Fitting a nanobody to a PH domain of ARAP2

A protein surface built from beta strands poses a mixed chemical problem. Its greasy side chains need to be covered closely, while its exposed backbone groups need hydrogen-bond partners to replace any water that is pushed away. The site here, on a PH domain of human ARAP2 (Arf-GAP with Rho-GAP domain, ANK repeat and PH domain-containing protein 2), presented both, along with charged side chains. Every structure and every effect on binding described below is a computed prediction, not a measurement.

The target sequence: TPEKCGYLELRGYKAKIFTVLSGNSVWLCKNEQDFKSGLGITIIPMNVANVKQVDRTVKQSFEIITPYRSFSFTAETEKEKQDWIEAVQQSIA

The starting binder, a 121-residue nanobody: QGQLVESGGGLVQPGGSLRLSCADAGDIHDLTPMAWYRQAPGKERELVARIVSGGYTYYADFVKGRFTISRDNAKSTLYLQMNSLKPEDTAMYYCARSEGLFVEEEDIDYWGQGTRVTVSA

Here is the predicted structure of the unmutated complex.
Amino acid sequence: TPEKCGYLELRGYKAKIFTVLSGNSVWLCKNEQDFKSGLGITIIPMNVANVKQVDRTVKQSFEIITPYRSFSFTAETEKEKQDWIEAVQQSIA
Amino acid sequence: QGQLVESGGGLVQPGGSLRLSCADAGDIHDLTPMAWYRQAPGKERELVARIVSGGYTYYADFVKGRFTISRDNAKSTLYLQMNSLKPEDTAMYYCARSEGLFVEEEDIDYWGQGTRVTVSA
């Protein structure tokens, strides 16, 4: 059972991305069906990542940062954003 | 246009092995999604294997542990080690790369020209 999952807006993509925190990694999938099938997956390894709230003027946004690139997510609510940040921070720790 | 160049194909007997290479003119890194596809005569092109961030890999069911995808980022090269080859593996093998996050066929931005693998007695 994943620690947390749900759809988030990701910078650069029009459709929301099904995002899953599980096994010390964040999984990015086009949709929930693709996650279940192992298709359309990119994985952010949390052992080389950090999370932060990047820009106070961008509502409900947080960033996962790796040596190669950053992933900017936007949640639908401030509570959802904070829940994701806390979950990801626990995975990194 | 992006340049992917495959090599290592050839004629081999059943049970034999080949190692395919795909040189990428661009820089690749741990998060670059890449894949091998194949197309046999008269059939649709199909996924063989993919590699994504963190070295995570996915293999088509028909592979059944016989092939291994890997890459060397310092050499900008993707590999496919093919063992226990069967006549059914006869096909043109293509290297593929996406500039986005995903490597499904519709997401592929660059295809190589292909290298032919023929497995016959």
């Amino acid at each position: 059972t994943p620690e947390k999952c749900g759809y988030l807006e990701l910078r650069g993509y029009k459709a929301k991305i099904f995002t899953v925190l599980s096994g010390n990694s964040v999984w990015l999938c086009k949709n929930e069906q693709d996650f279940k099938s192992g298709l359309g997956i990119t994985i952010i390894p949390m052992n080389v990542a950090n999370v932060k709230q990047v820009d106070r003027t961008v509502k409900q946004s947080f960033e996962i940062i790796t040596p190669y690139r950053s992933f900017s997510f936007t949640a639908e609510t401030e509570k959802e954003k904070q829940d994701w940040i806390e979950a990801v921070q626990q995975s990194i720790a | 246009q992006g340049q992917l160049v495959e090599s290592g194909g050839g004629l081999v007997q059943p049970g034999g092995s080949l190692r395919l290479s795909c040189a990428d003119a661009g820089d690749i890194h741990d998060l670059t999604p890449m894949a091998w596809y194949r197309q046999a005569p008269g059939k649709e092109r199909e996924l063989v294997a993919r590699i994504v961030s963190g070295g995570y890999t996915y293999y088509a069911d028909f592979v059944k542990g016989r092939f291994t995808i890997s890459r060397d980022n310092a050499k900008s090269t993707l590999y496919l080690q093919m063992n226990s080859l069967k006549p059914e593996d006869t096909a043109m093998y293509y290297c593929a790369r996406s500039e986005g996050l995903f490597v499904e066929e519709e997401d592929i931005d660059y295809w190589g020209q292909g290298t032919r693998v023929t497995v016959s007695a």

Residues are numbered sequentially along each chain, without an antibody numbering scheme. The binder met the target through its loops CDR1, CDR2 and CDR3, and each step edited the running best, initially the starting design.

Step 1 was F102L, in CDR3, where the binder's phenylalanine lay against target residues I17, L28, C29, K30, G40 and I41. The predicted effect was a far looser hold on the target, and the edit was dropped. The variant could not be placed reliably, so its contacts were unknown, but leucine probably filled this space less well than a flat ring.

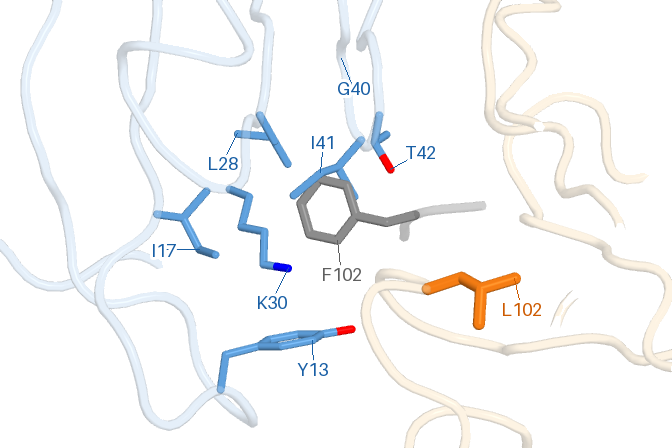
F102L, with the old side chain in gray, the new one in orange and target residues including I17, L28 and K30 in blue. In every panel, a dashed line is a polar contact in that particular model; the text counts only contacts that most of the models share.

Step 2, L101S, changed the neighboring leucine, which touched target Y13, T42 and F71 and hydrogen-bonded through its backbone to Y13 and T42. The binder ended up binding worse in the prediction, and leucine stayed. No trustworthy pose emerged. Serine offers the same backbone groups, so lost nonpolar bulk was the likelier cause.

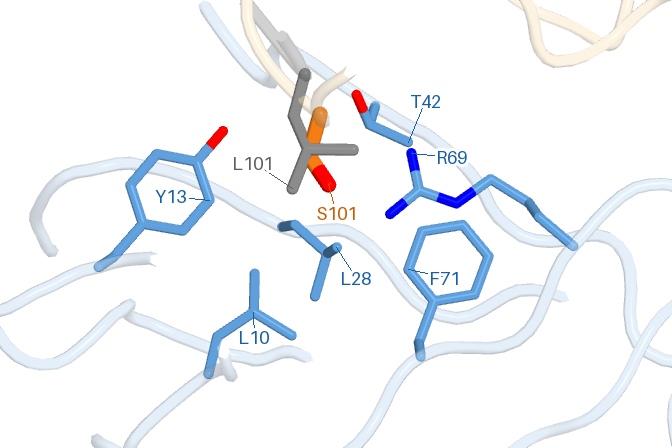
L101S beside target Y13, T42 and F71.

Step 3, F102G, removed the side chain that rested on target I17, L28 to K30, G40 and I41. Following this edit, the complex was predicted to be far less stable, and the starting design stood. There was no dependable pose to inspect, though glycine would be expected to leave a cavity and slacken the loop.

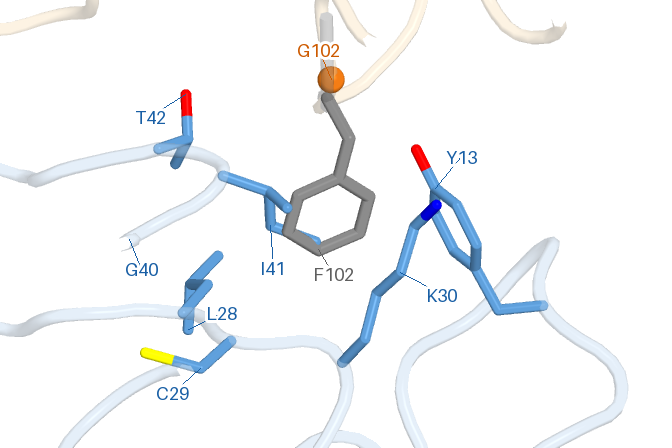
F102G with target L28, C29, K30 and G40.

Step 4 was Y58V, in CDR2, where the tyrosine leaned on target L39. Predicted binding resembled that of the running best, and the edit was not adopted. Valine only grazed target G38, which suggested that the ring's contact with L39 contributed little.

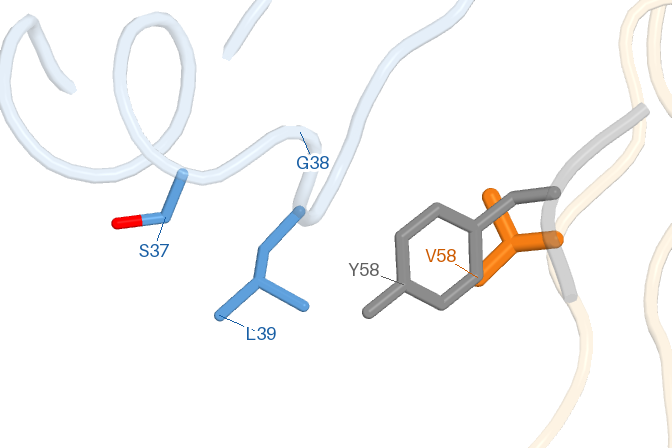
Y58V near target S37, G38 and L39.

Step 5, Y58F/F102W, changed both the tyrosine on target L39 and the phenylalanine beside target L28 and G40. With this pair, the modelled binder appeared to bind more tightly, and it became the running best. Binder F58 now met target W27 and I43. W102 kept the phenylalanine's contacts, reached target Y13 and T42, and hydrogen-bonded to the backbone of L28 and G40. Tryptophan's broader ring and its NH group plausibly suited a greasy site lined with backbone, but this step alone could not divide the credit.

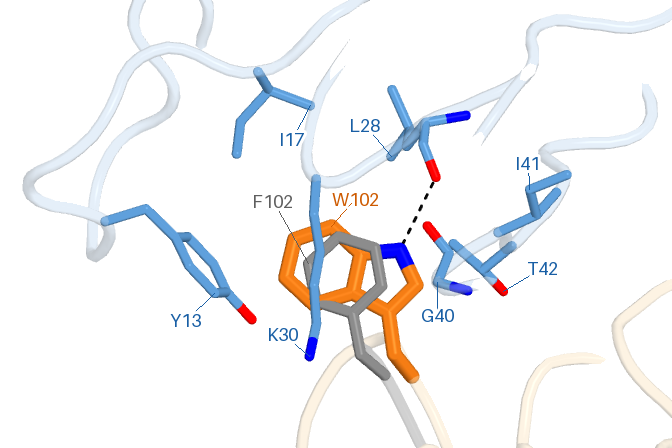
F102W among target Y13, L28, G40 and T42.

Step 6, Y56I, replaced a CDR2 tyrosine that sat against target I43. The computed hold on the target became far looser, so tyrosine was retained. Isoleucine made only glancing contact with target W27. Being hydrophobic was apparently not enough, perhaps because a short, branched side chain lacks the ring's reach.

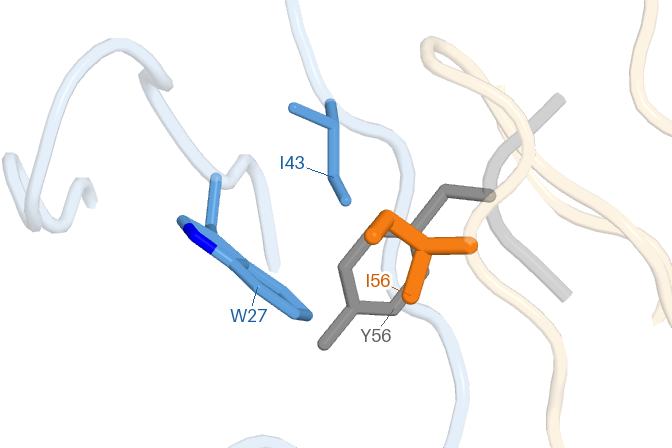
Y56I with target W27 and I43.

Step 7 was T57A/W102F. Binder T57 had no lasting contact with the target, whereas W102 was bonded to the backbone of target L28 and G40. This variant came out worse in predicted binding, and neither edit was kept. A57 likewise made no regular contact, while F102 lost those hydrogen bonds and the reach to target Y13 and T42. That pointed toward position 102, without excluding an effect of alanine on the loop.

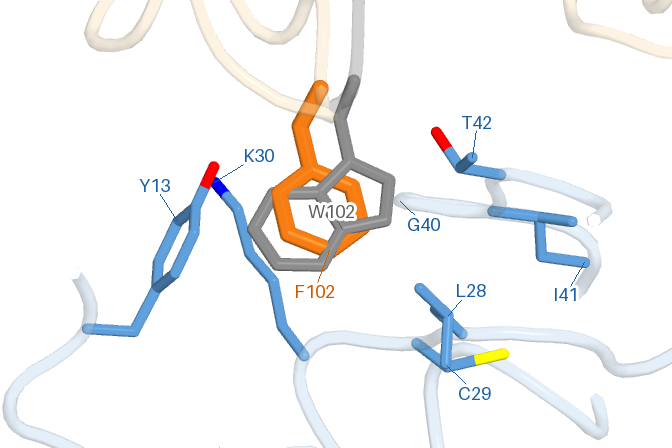
W102F beside target Y13, L28, G40 and T42.

Step 8, D107E, lengthened a CDR3 aspartate that formed a salt bridge with target K30. The resulting complex was computed to be less stable, and aspartate stayed. Glutamate preserved the bridge and also lay against the lysine, so the contacts did not explain the loss. A longer, more flexible side chain may have cost more to hold in place.

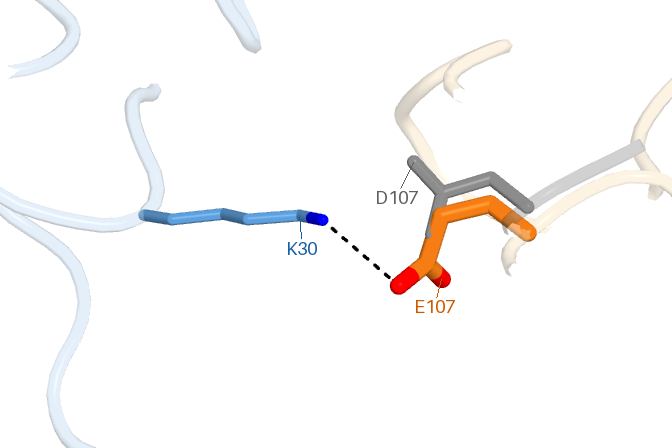
D107E and target K30.

Step 9, S53G, removed a CDR2 serine side chain at a position hydrogen-bonded to the backbone of target I43. The variant's predicted binding surpassed that of the running best, and the edit was carried forward. Glycine only brushed target T42, I43 and P45, and binder L31 lost touch with target R69, so the gain was not evident in the contacts. Glycine's small size and backbone freedom may have let the loop sit with less strain.

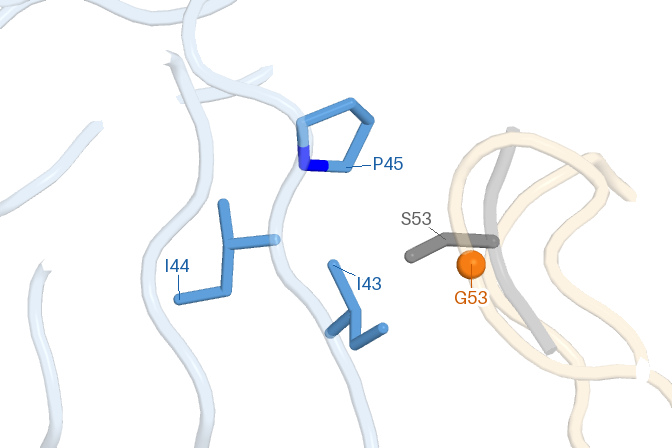
S53G alongside target I43, I44 and P45.

Step 10 was H29N/W102F. The CDR1 histidine rested on target Y68, and the tryptophan still occupied the site around target L28 and G40. With these edits, the binder appeared to bind less tightly in the prediction, and both were discarded. N29 still touched Y68. F102 lost the backbone hydrogen bonds and target T42, although binder L101 gained a backbone hydrogen bond to target Y13 and contact with F71. Either edit could have contributed.

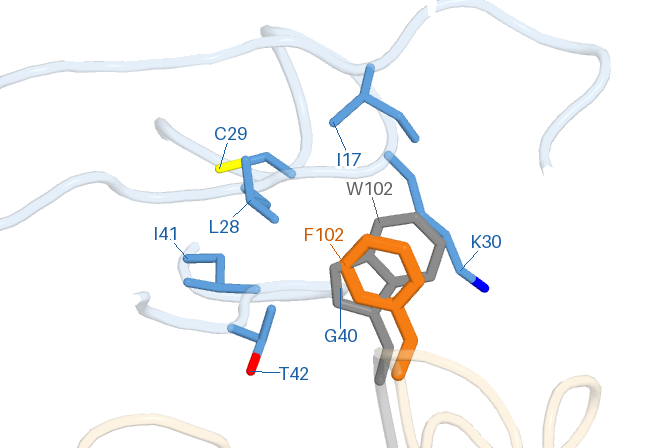
W102F with target I17, L28, G40 and T42.

Step 11 made W102F alone, exchanging the ring that spanned target Y13 to T42 and bonded to the backbone of L28 and G40. The predicted hold was looser, and tryptophan remained. Phenylalanine again gave up the hydrogen bonds and T42, and the same gains at binder L101 did not compensate. This isolated the benefit of tryptophan, which probably came from its size and its hydrogen-bond donor together.

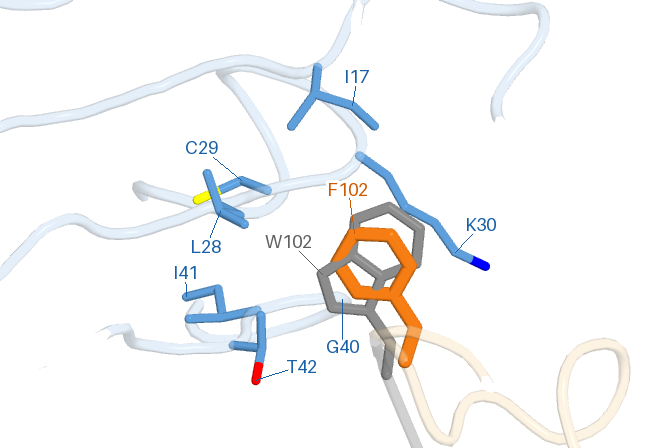
The single edit W102F among target L28, K30, G40 and T42.

Step 12, D107T, put a neutral residue in place of the aspartate paired with target K30. The binder ended up with worse predicted binding, and the edit was set aside. Threonine scarcely reached the lysine. Binder L101 gained a backbone hydrogen bond to target Y13, but losing the salt bridge seemed to matter more.

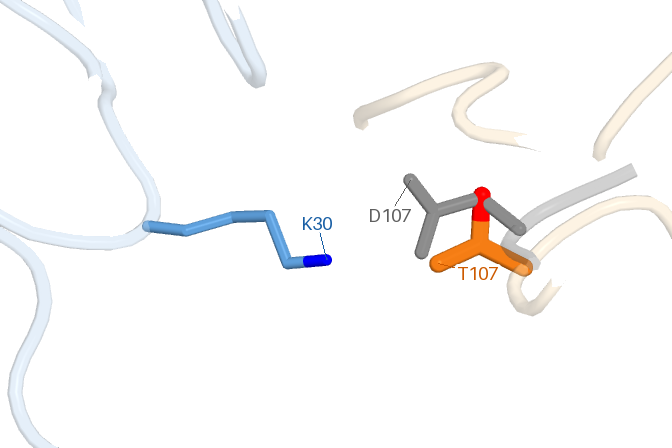
D107T near target K30.

Step 13, V52I, enlarged a CDR2 valine that touched target T42 and I43. Afterward the modelled complex was about equally stable, and the running best was unchanged. Isoleucine lay against target I41 and T42, binder L101 gained a hydrogen bond to target Y13, and binder W102 lost contact with T42. The extra carbon seemed to shuffle contacts for no net benefit.

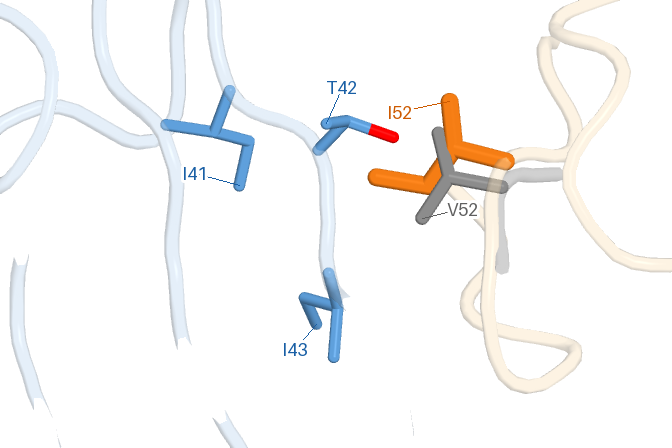
V52I beside target I41, T42 and I43.

Step 14, V52T, swapped a methyl group for a hydroxyl on that same valine next to target T42 and I43. Computed binding exceeded that of the running best, which this variant replaced. Threonine stayed against T42 and hydrogen-bonded to the backbone of target I41. The backbone of binder G53 now bonded to T42, and both G53 and G54 paired with the backbone of I43.

Some contacts disappeared: binder L31 left target T66, binder L101 left target L28, and binder R50 lost its hydrogen bond to the backbone of target G38. The likely explanation for the net gain was that threonine, shaped like valine but polar, anchored CDR2 along the target strand.

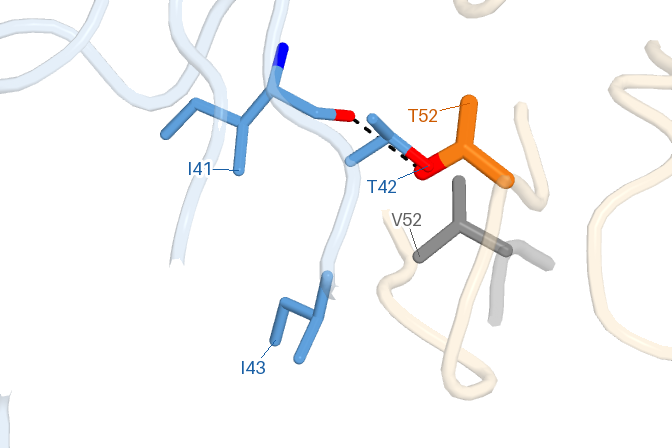
V52T beside target I41, T42 and I43.

Step 15, D107Q, exchanged the aspartate bridging to target K30 for a longer, neutral amide. With it, the binder was predicted to bind less tightly, and aspartate was kept. Glutamine made only faint contact with K30. Taken with the glutamate and threonine results, this suggested that the position needed both negative charge and a short side chain.

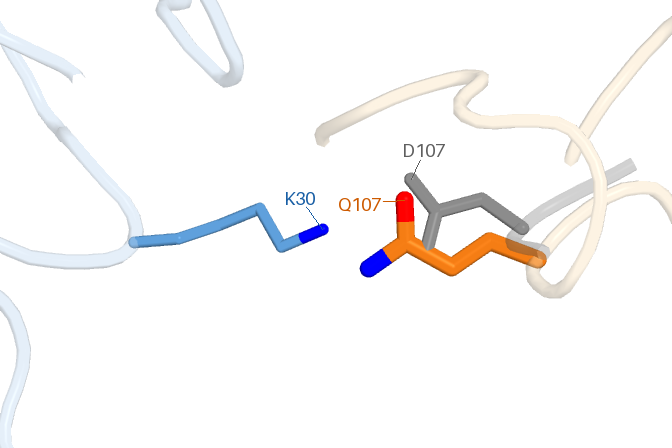
D107Q with target K30.

Step 16 was L31S/Y56V. The CDR1 leucine touched target Y68, R69 and F71, while the tyrosine by now covered target W27, G38, I41 and I43 and hydrogen-bonded to the backbone of G38. The effect was a far looser predicted hold, and the pair was rejected. Neither new residue stayed in contact with the target. Binder H29 also left target Y68, and the hydrogen bonds from binder T52 to target I41 and from binder G53 to target T42 vanished. Shrinking both side chains probably unsettled both loops, though their shares could not be separated.

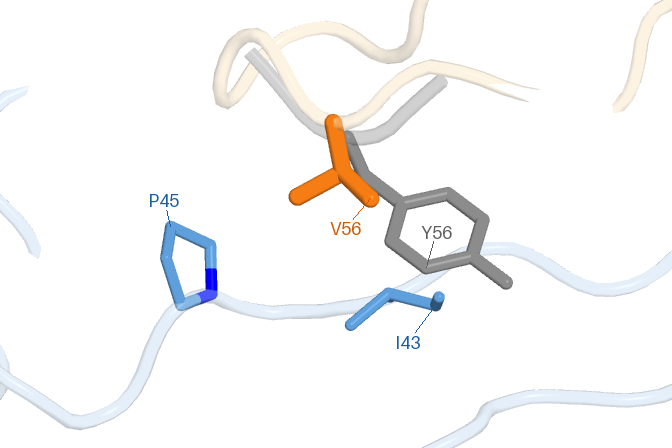
Y56V near target I43 and P45, with the old binder laid onto the new pose.

Step 17, G53R, put arginine in place of the glycine whose backbone bonded to target T42 and I43. The binder ended up binding far worse in the prediction, and glycine stayed. No reliable pose was found. Since glycine had also outperformed serine, the likeliest reading was that a loop so close to the target strand left little room for a side chain.

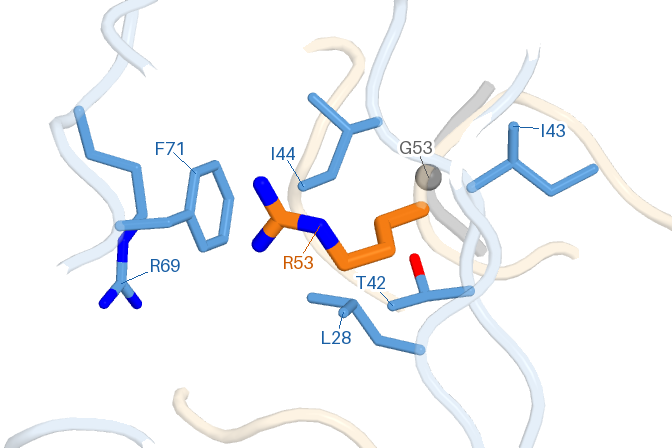
G53R near target T42, I43 and I44, with the variant laid onto the earlier design's pose.

The best design overall came from step 14 and carried V52T/S53G/Y58F/F102W. It was predicted to bind far better than the start, with a confidently modelled interface.

Its sequence: QGQLVESGGGLVQPGGSLRLSCADAGDIHDLTPMAWYRQAPGKERELVARITGGGYTFYADFVKGRFTISRDNAKSTLYLQMNSLKPEDTAMYYCARSEGLWVEEEDIDYWGQGTRVTVSA

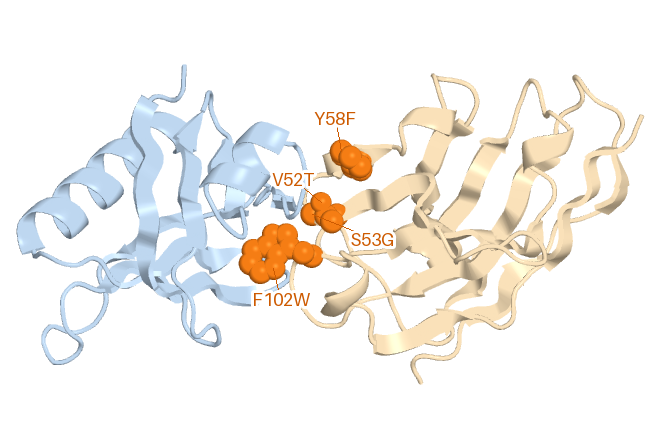
The whole final complex, with the target in pale blue, the binder in pale orange and the side chains that differ from the start as orange spheres.

For this target, the predictions favored nonpolar packing combined with hydrogen bonds to exposed backbone. In the binder's CDR3, that meant tryptophan at 102 against target L28 and G40, leucine at 101 beside target Y13 and F71, and a short acid at 107 facing target K30. In CDR2, it meant threonine at 52 and glycine at 53 along target I41 to I43, with tyrosine at 56 spreading over the adjacent surface. Binder position 58 was tolerant, while the evidence for leucine at 31 came only from a paired edit. The predictions argued against shrinking the side chains at 56, 101 or 102, adding bulk at 53, and lengthening or neutralizing the aspartate at 107.